Target: a bacterial ribbon-helix-helix domain-containing protein.

Target sequence: MTYSTLGQPRSIRINGRRTSLRLEPVAWLSLFDIAEREAMSPDELIERIATEKAPERCLASAVRVFVADYWQQGGHL

Starting nanobody, numbered sequentially: QVQLVETGGGLVQAGGSLRLSCAASGNTKGIYALGWYRQAPGKQRELVAAIGRRGHTVYADSVQGRFTISRDNAKNAVYLQMNSLTPEDTAVYFCNAKAMNRDEGVGPLHYWGQGTQVTVSS

All structures and binding outcomes here were computed, and none were measured.

## Step 1: R54N

R54N was best thought of as neutral for predicted binding, so the starting design stayed the template. In CDR2, R54 had formed a salt bridge with target E36 while lying near the like-charged target R37. Asparagine kept the backbone hydrogen bond to target D33 and the packing against D33, R37 and W71, and binder H56 switched its hydrogen bond from target D33 to E36. Losing an attraction and a repulsion together may have evened out.

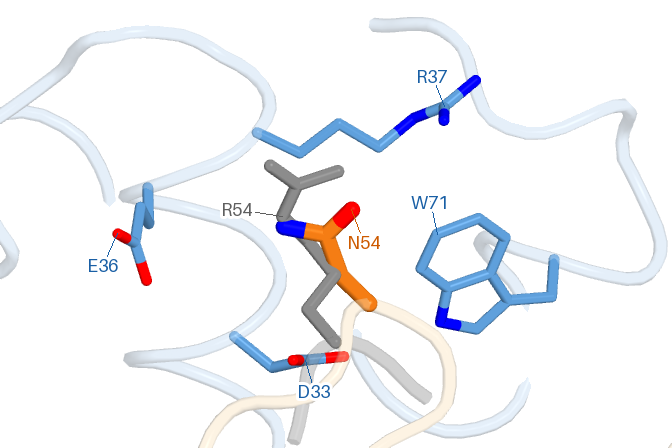
R54N with target D33, E36, R37 and W71, showing the old side chain in gray, the new one in orange and target residues in blue. Each close-up shows one of several predicted models, with close polar atoms joined by dashes; only those that persist from model to model count as bonds in the text.

## Step 2: R54Y

In models of the complex, the R54Y variant bound far less favorably than the template. It had no reliable pose to inspect. Since asparagine had done without the salt bridge, a bulky ring fitting poorly near target D33 and R37 was a likelier cause than the lost charge.

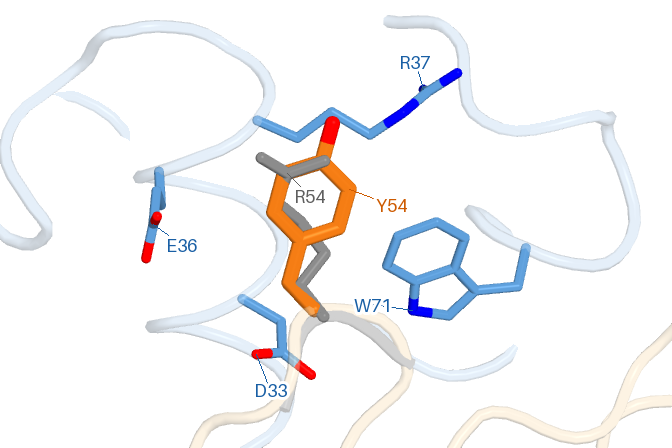
R54Y with target D33, E36, R37 and W71.

## Step 3: K29S

The computed verdict on K29S was detrimental. This CDR1 lysine had only grazed target Q72, and serine made no lasting contact. Binder R54 also lost its packing against target W71, so the cost may have been partly indirect.

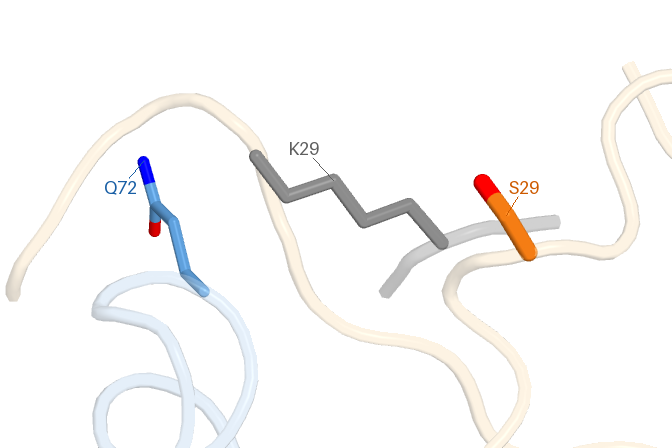
K29S with target Q72.

## Step 4: G52S and V58M

With G52S and V58M, predicted binding came out far weaker than for the template. Both sat in CDR2, where G52 had brushed target L29 and D33, and V58 had rested against target T2 and L6. The variant could not be placed with confidence, and this step alone could not divide the blame.

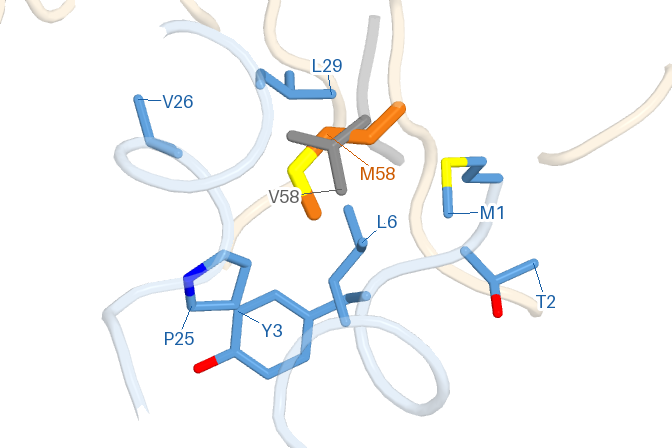
V58M with target T2, Y3, L6, L29 and nearby residues.

## Step 5: H56Y

With H56Y, the binder was predicted to grip the target far worse. H56 in CDR2 had nestled among target M1, L29, F32, D33 and E36, hydrogen bonding to D33. No dependable pose emerged for tyrosine, whose larger ring and more distant polar group may not have fitted this site.

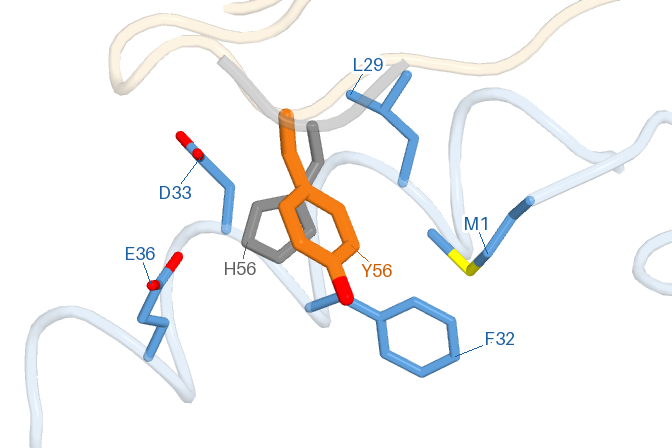
H56Y with target M1, L29, F32, D33 and E36.

## Step 6: A33H

Against the template, A33H likely lost on predicted binding. The CDR1 alanine had scarcely reached target V26 and S30, whereas histidine pressed against target L29 and S30, and the pose shifted. Binder Y32 moved from target A68 to W71, and binder L47 from target Y3 to P25 and V26. Binder R53 lost its backbone hydrogen bond to target D33, which may have outweighed the added packing.

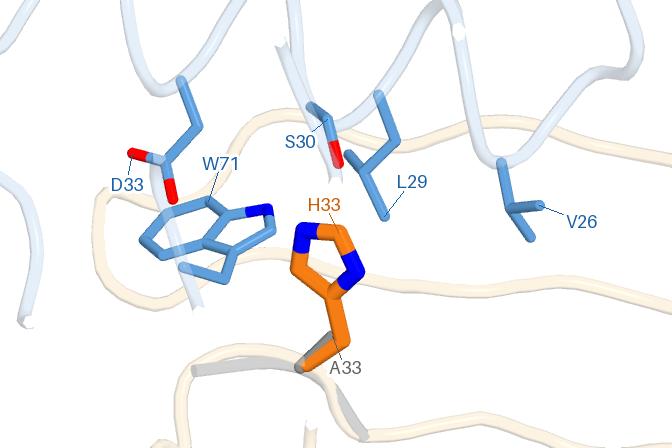
A33H with target V26, L29, S30, D33 and W71, with the old binder laid onto the new pose.

## Step 7: H56I

H56I amounted to a large downgrade in predicted binding and left no trustworthy pose. Isoleucine could supply neither histidine's flat ring nor its hydrogen bond to target D33. Together with H56Y, this suggested that the position needed a compact polar ring, and that aromatic or hydrophobic character alone was not enough.

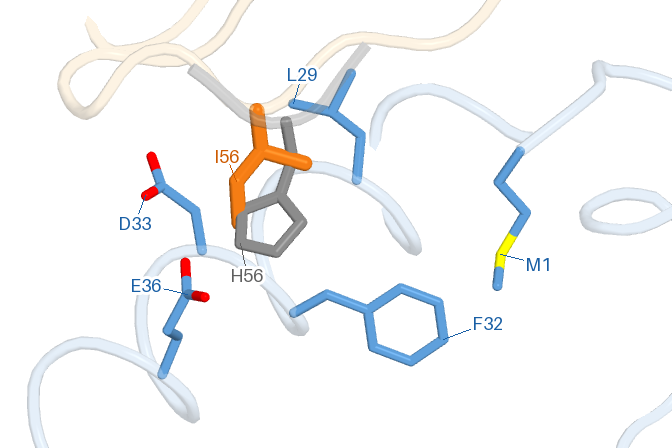
H56I with target M1, L29, F32, D33 and E36.

## Step 8: Y32M and V58D

Modelled with the target, the variant carrying Y32M and V58D bound far less favorably than the template. Y32 in CDR1 had leaned on target A68, and binder V58 on target T2 and L6, but the new contacts could not be established. Putting a charge in place of a packed valine was plausibly costly, though neither mutation was tested alone.

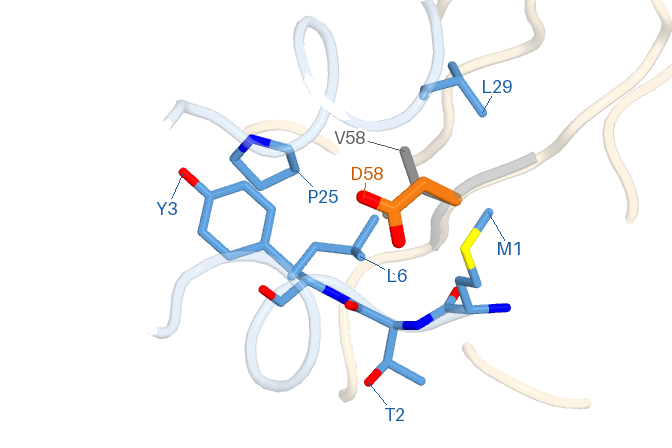
V58D with target T2, Y3, L6, L29 and nearby residues, with the variant laid onto the earlier design's pose.

## Step 9: Y32L

Y32L was judged beneficial for predicted binding and became part of the template. Where tyrosine had touched target A68, leucine packed against target V26 and S30. New contacts also joined binder K29 to target Q72, binder V58 to target Y3, and binder M100 to target A27, although the binder's H56 lost some packing and its D61 a hydrogen bond. The smaller aliphatic side chain seemed to seat CDR1 better against that target helix.

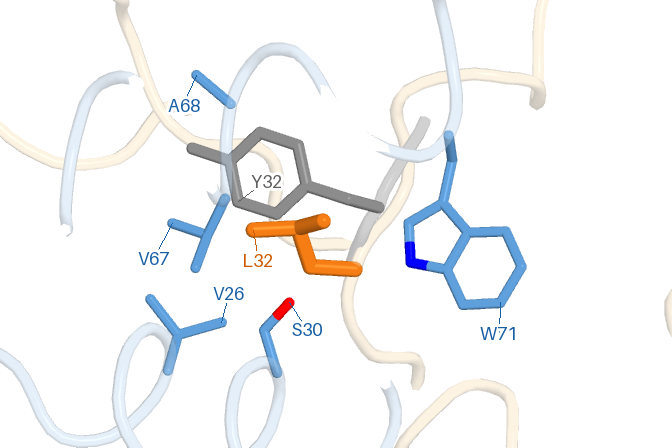
Y32L with target V26, S30, V67, A68 and W71.

## Step 10: M100L

With M100L, computed binding came out about equal to the new template, and methionine was kept. M100 in CDR3 had covered target A27, V67 and A68. Leucine retained the first two and traded A68 for target E24 and R64. This largely nonpolar patch appeared to accept either hydrophobic shape.

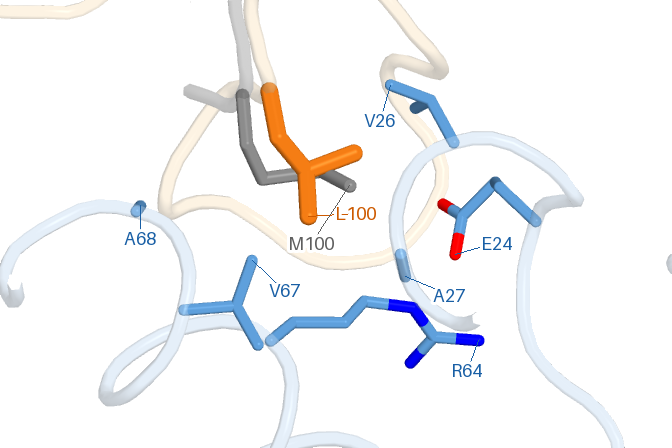
M100L with target E24, A27, R64, V67 and A68.

## Step 11: G52S

With G52S alone, the binder was expected to grip the target better, and the mutation was carried forward. Serine turned glycine's glancing contacts into packing against target L29 and a hydrogen bond to target D33, whose carboxylate was a natural partner for a hydroxyl. Packing against target E36 passed from binder H56 to R54. The result pointed to V58M as the problem in step 4, although that template had lacked Y32L.

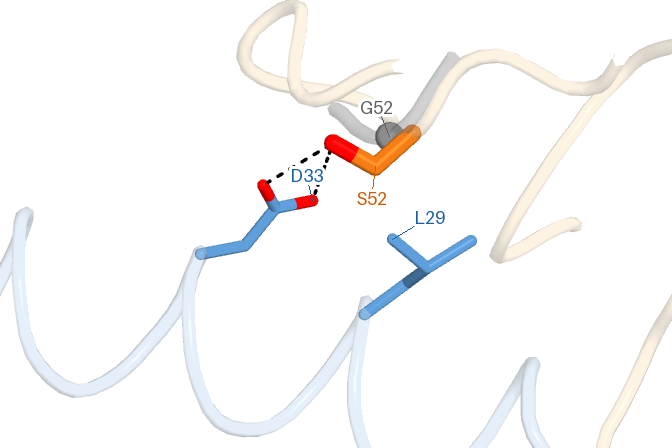
G52S with target L29 and D33.

## Step 12: R53M

Against the updated template, R53M likely lost on predicted binding, and by a wide margin. Methionine kept this CDR2 position's backbone hydrogen bond to target D33 but lost the packing against target W71, which binder L32 picked up. That exchange hardly explained so large a drop. Arginine's charge may have mattered near the acidic target D33, even without a salt bridge.

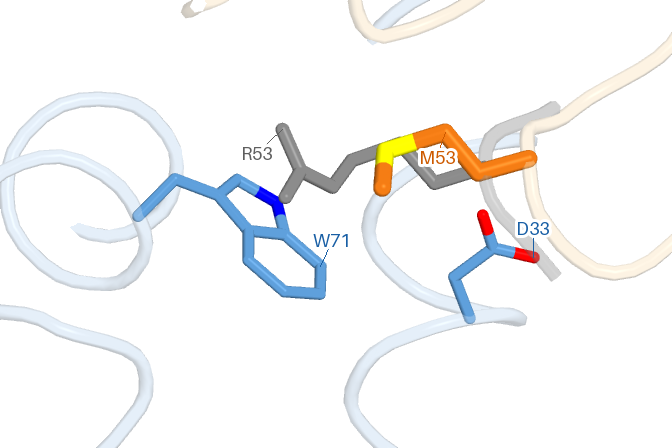
R53M with target D33 and W71.

## Step 13: R54S

R54S was best read as a downgrade to modelled binding. Serine kept the backbone hydrogen bond to target D33 and added one from its side chain, but gave up the salt bridge and the packing against target D33, E36 and R37. Asparagine had preserved packing and tied on the earlier template, which suggested that serine was too short to cover this surface.

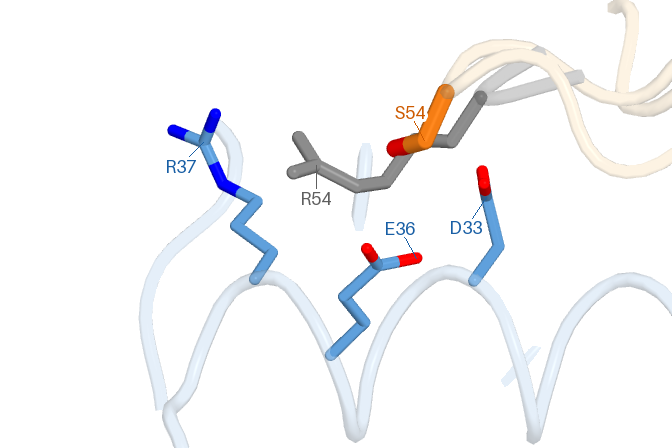
R54S with target D33, E36 and R37.

## Step 14: N101Y and R102Y

In the computed complex, the variant with N101Y and R102Y bound less favorably than the template. In CDR3, N101 had skimmed target R64, and Y101 found no stable partner. Y102 lay against target R64 and V65 but could not replace arginine's salt bridge to target D69. The lost charge pair was a plausible cause, although neither mutation was isolated.

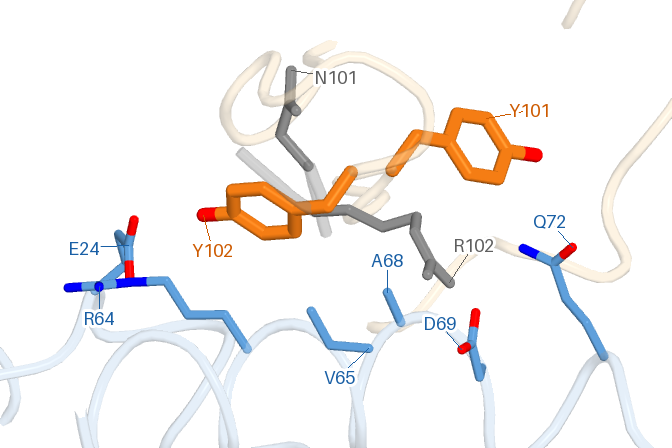
N101Y and R102Y with target R64, V65, D69 and nearby residues.

## Step 15: Y59K

The predicted effect of Y59K was inconsequential, and the template kept tyrosine. Y59 in CDR2 had shared a backbone-to-backbone hydrogen bond with target M1, while lysine only brushed target M1, T2 and Y3. Binder L32 gained a contact with target V67. The link to the target's N-terminus therefore seemed dispensable.

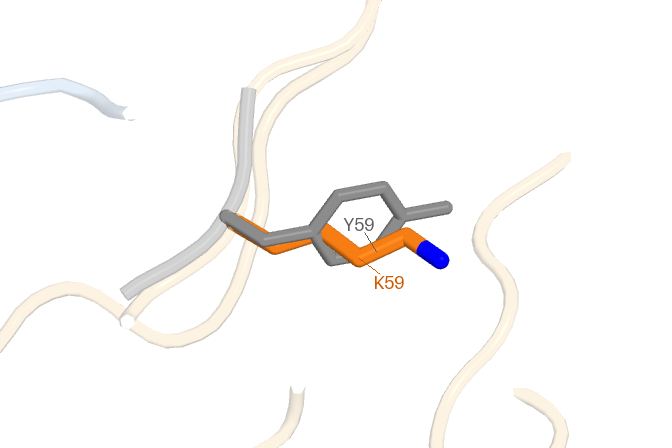
Close-up of Y59K on the binder.

## Step 16: S52A

With S52A, modelled binding came out weaker than for the template. Alanine still packed against target L29 and also against D33, but had no hydroxyl to hydrogen bond with the latter. Binder R54 lost its packing and salt bridge with target E36 as well. Serine's advantage over both glycine and alanine suggested that the hydroxyl was what counted.

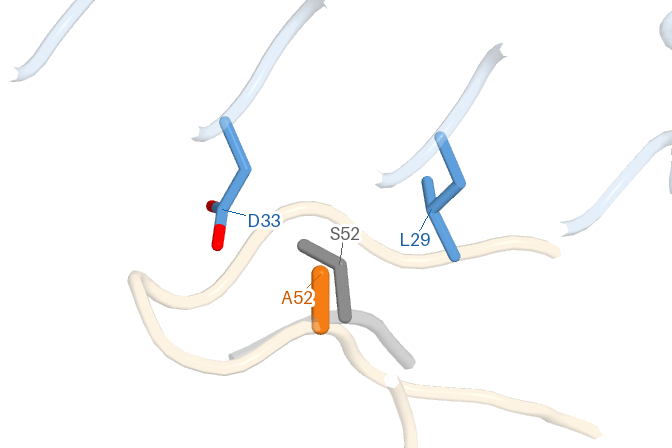
S52A with target L29 and D33.

## Step 17: K98G and G107T

With K98G and G107T, the binder was predicted to hold the target better, and both CDR3 mutations entered the template. K98 had packed against target V26, which glycine hardly reached. G107 had grazed target E24, and threonine made no consistent contact.

The pose shifted, taking binder L32 from target V26 to W71 and bringing binder A33 onto target V26. Framework residue L47 moved from target Y3 to P25, and binder K29 lost its packing against target Q72. The gain probably came from this reseating, and could not be credited to either mutation alone.

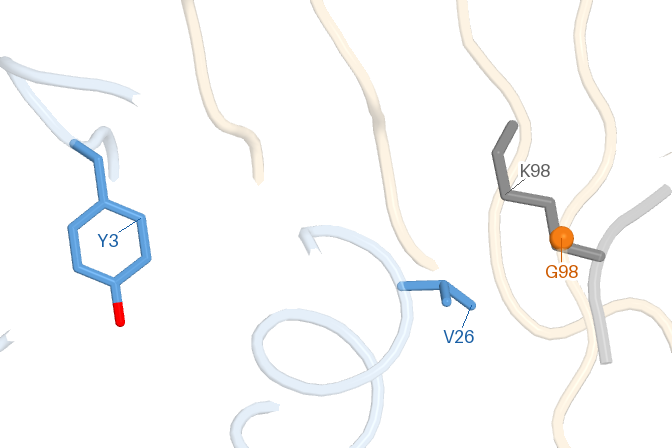
K98G with target Y3 and V26.

## Step 18: D103V

Against that template, D103V likely tied on predicted binding and was not adopted. Neither aspartate nor valine at this CDR3 position stayed in contact with the target, which probably explained why removing the charge mattered so little.

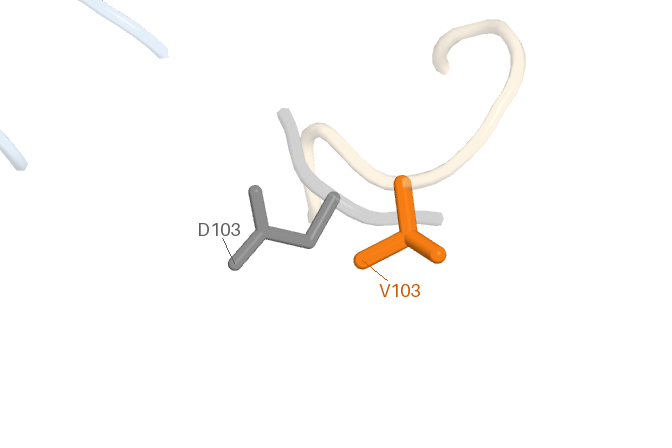
Close-up of D103V on the binder.

## The final design and what the predictions favored

The best design combined Y32L, G52S, K98G and G107T. It was predicted to bind far better than the starting nanobody, with a confidently modelled interface.

Final sequence: QVQLVETGGGLVQAGGSLRLSCAASGNTKGILALGWYRQAPGKQRELVAAISRRGHTVYADSVQGRFTISRDNAKNAVYLQMNSLTPEDTAVYFCNAGAMNRDEGVTPLHYWGQGTQVTVSS

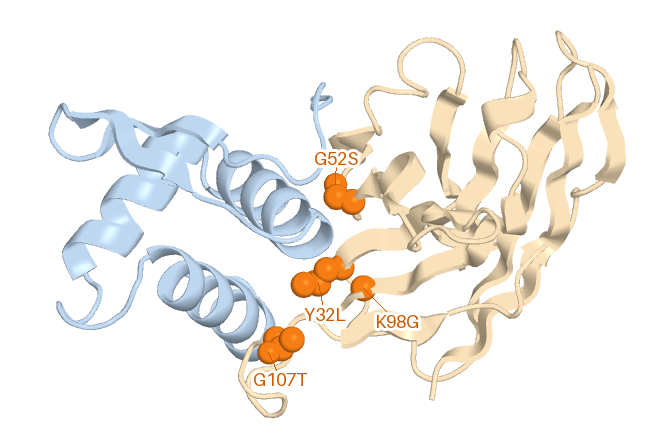
The whole final complex, with the target in pale blue, the binder in pale orange and the side chains that differ from the start as orange spheres.

The predictions favored a polar CDR2 gathered around target D33 and E36. Binder position 52 did best with serine's small hydroxyl, which joined the backbones of R53 and R54 in hydrogen bonding to target D33. Position 53 preferred arginine to methionine, and position 54 accepted arginine or, on the starting template, asparagine. Position 56 favored histidine, which ended up against target F32 and D33 with a hydrogen bond to E36.

Around this center, the models favored modestly sized hydrophobic side chains on the target's helices. Binder L32 met target S30 and W71, binder A33 met target V26, and binder V58 met target L29. In CDR3, methionine or leucine at position 100 suited the patch around target A27 and V67, while R102 supplied a positive partner for target D69. Binder V106 added packing against target R64 and V65, and binder P108 against target E24 and V26. The binder's G98 and T107 were supported only as a pair.

On the binder, the predictions argued against tyrosine or isoleucine at 56, tyrosine or serine at 54, methionine at 53, alanine at 52, histidine at 33 and serine at 29. Replacing V58 or R102 also looked risky, though only paired mutations tested them. Above all, the models favored keeping the polar contacts around target D33 intact and keeping extra aromatic bulk away from them.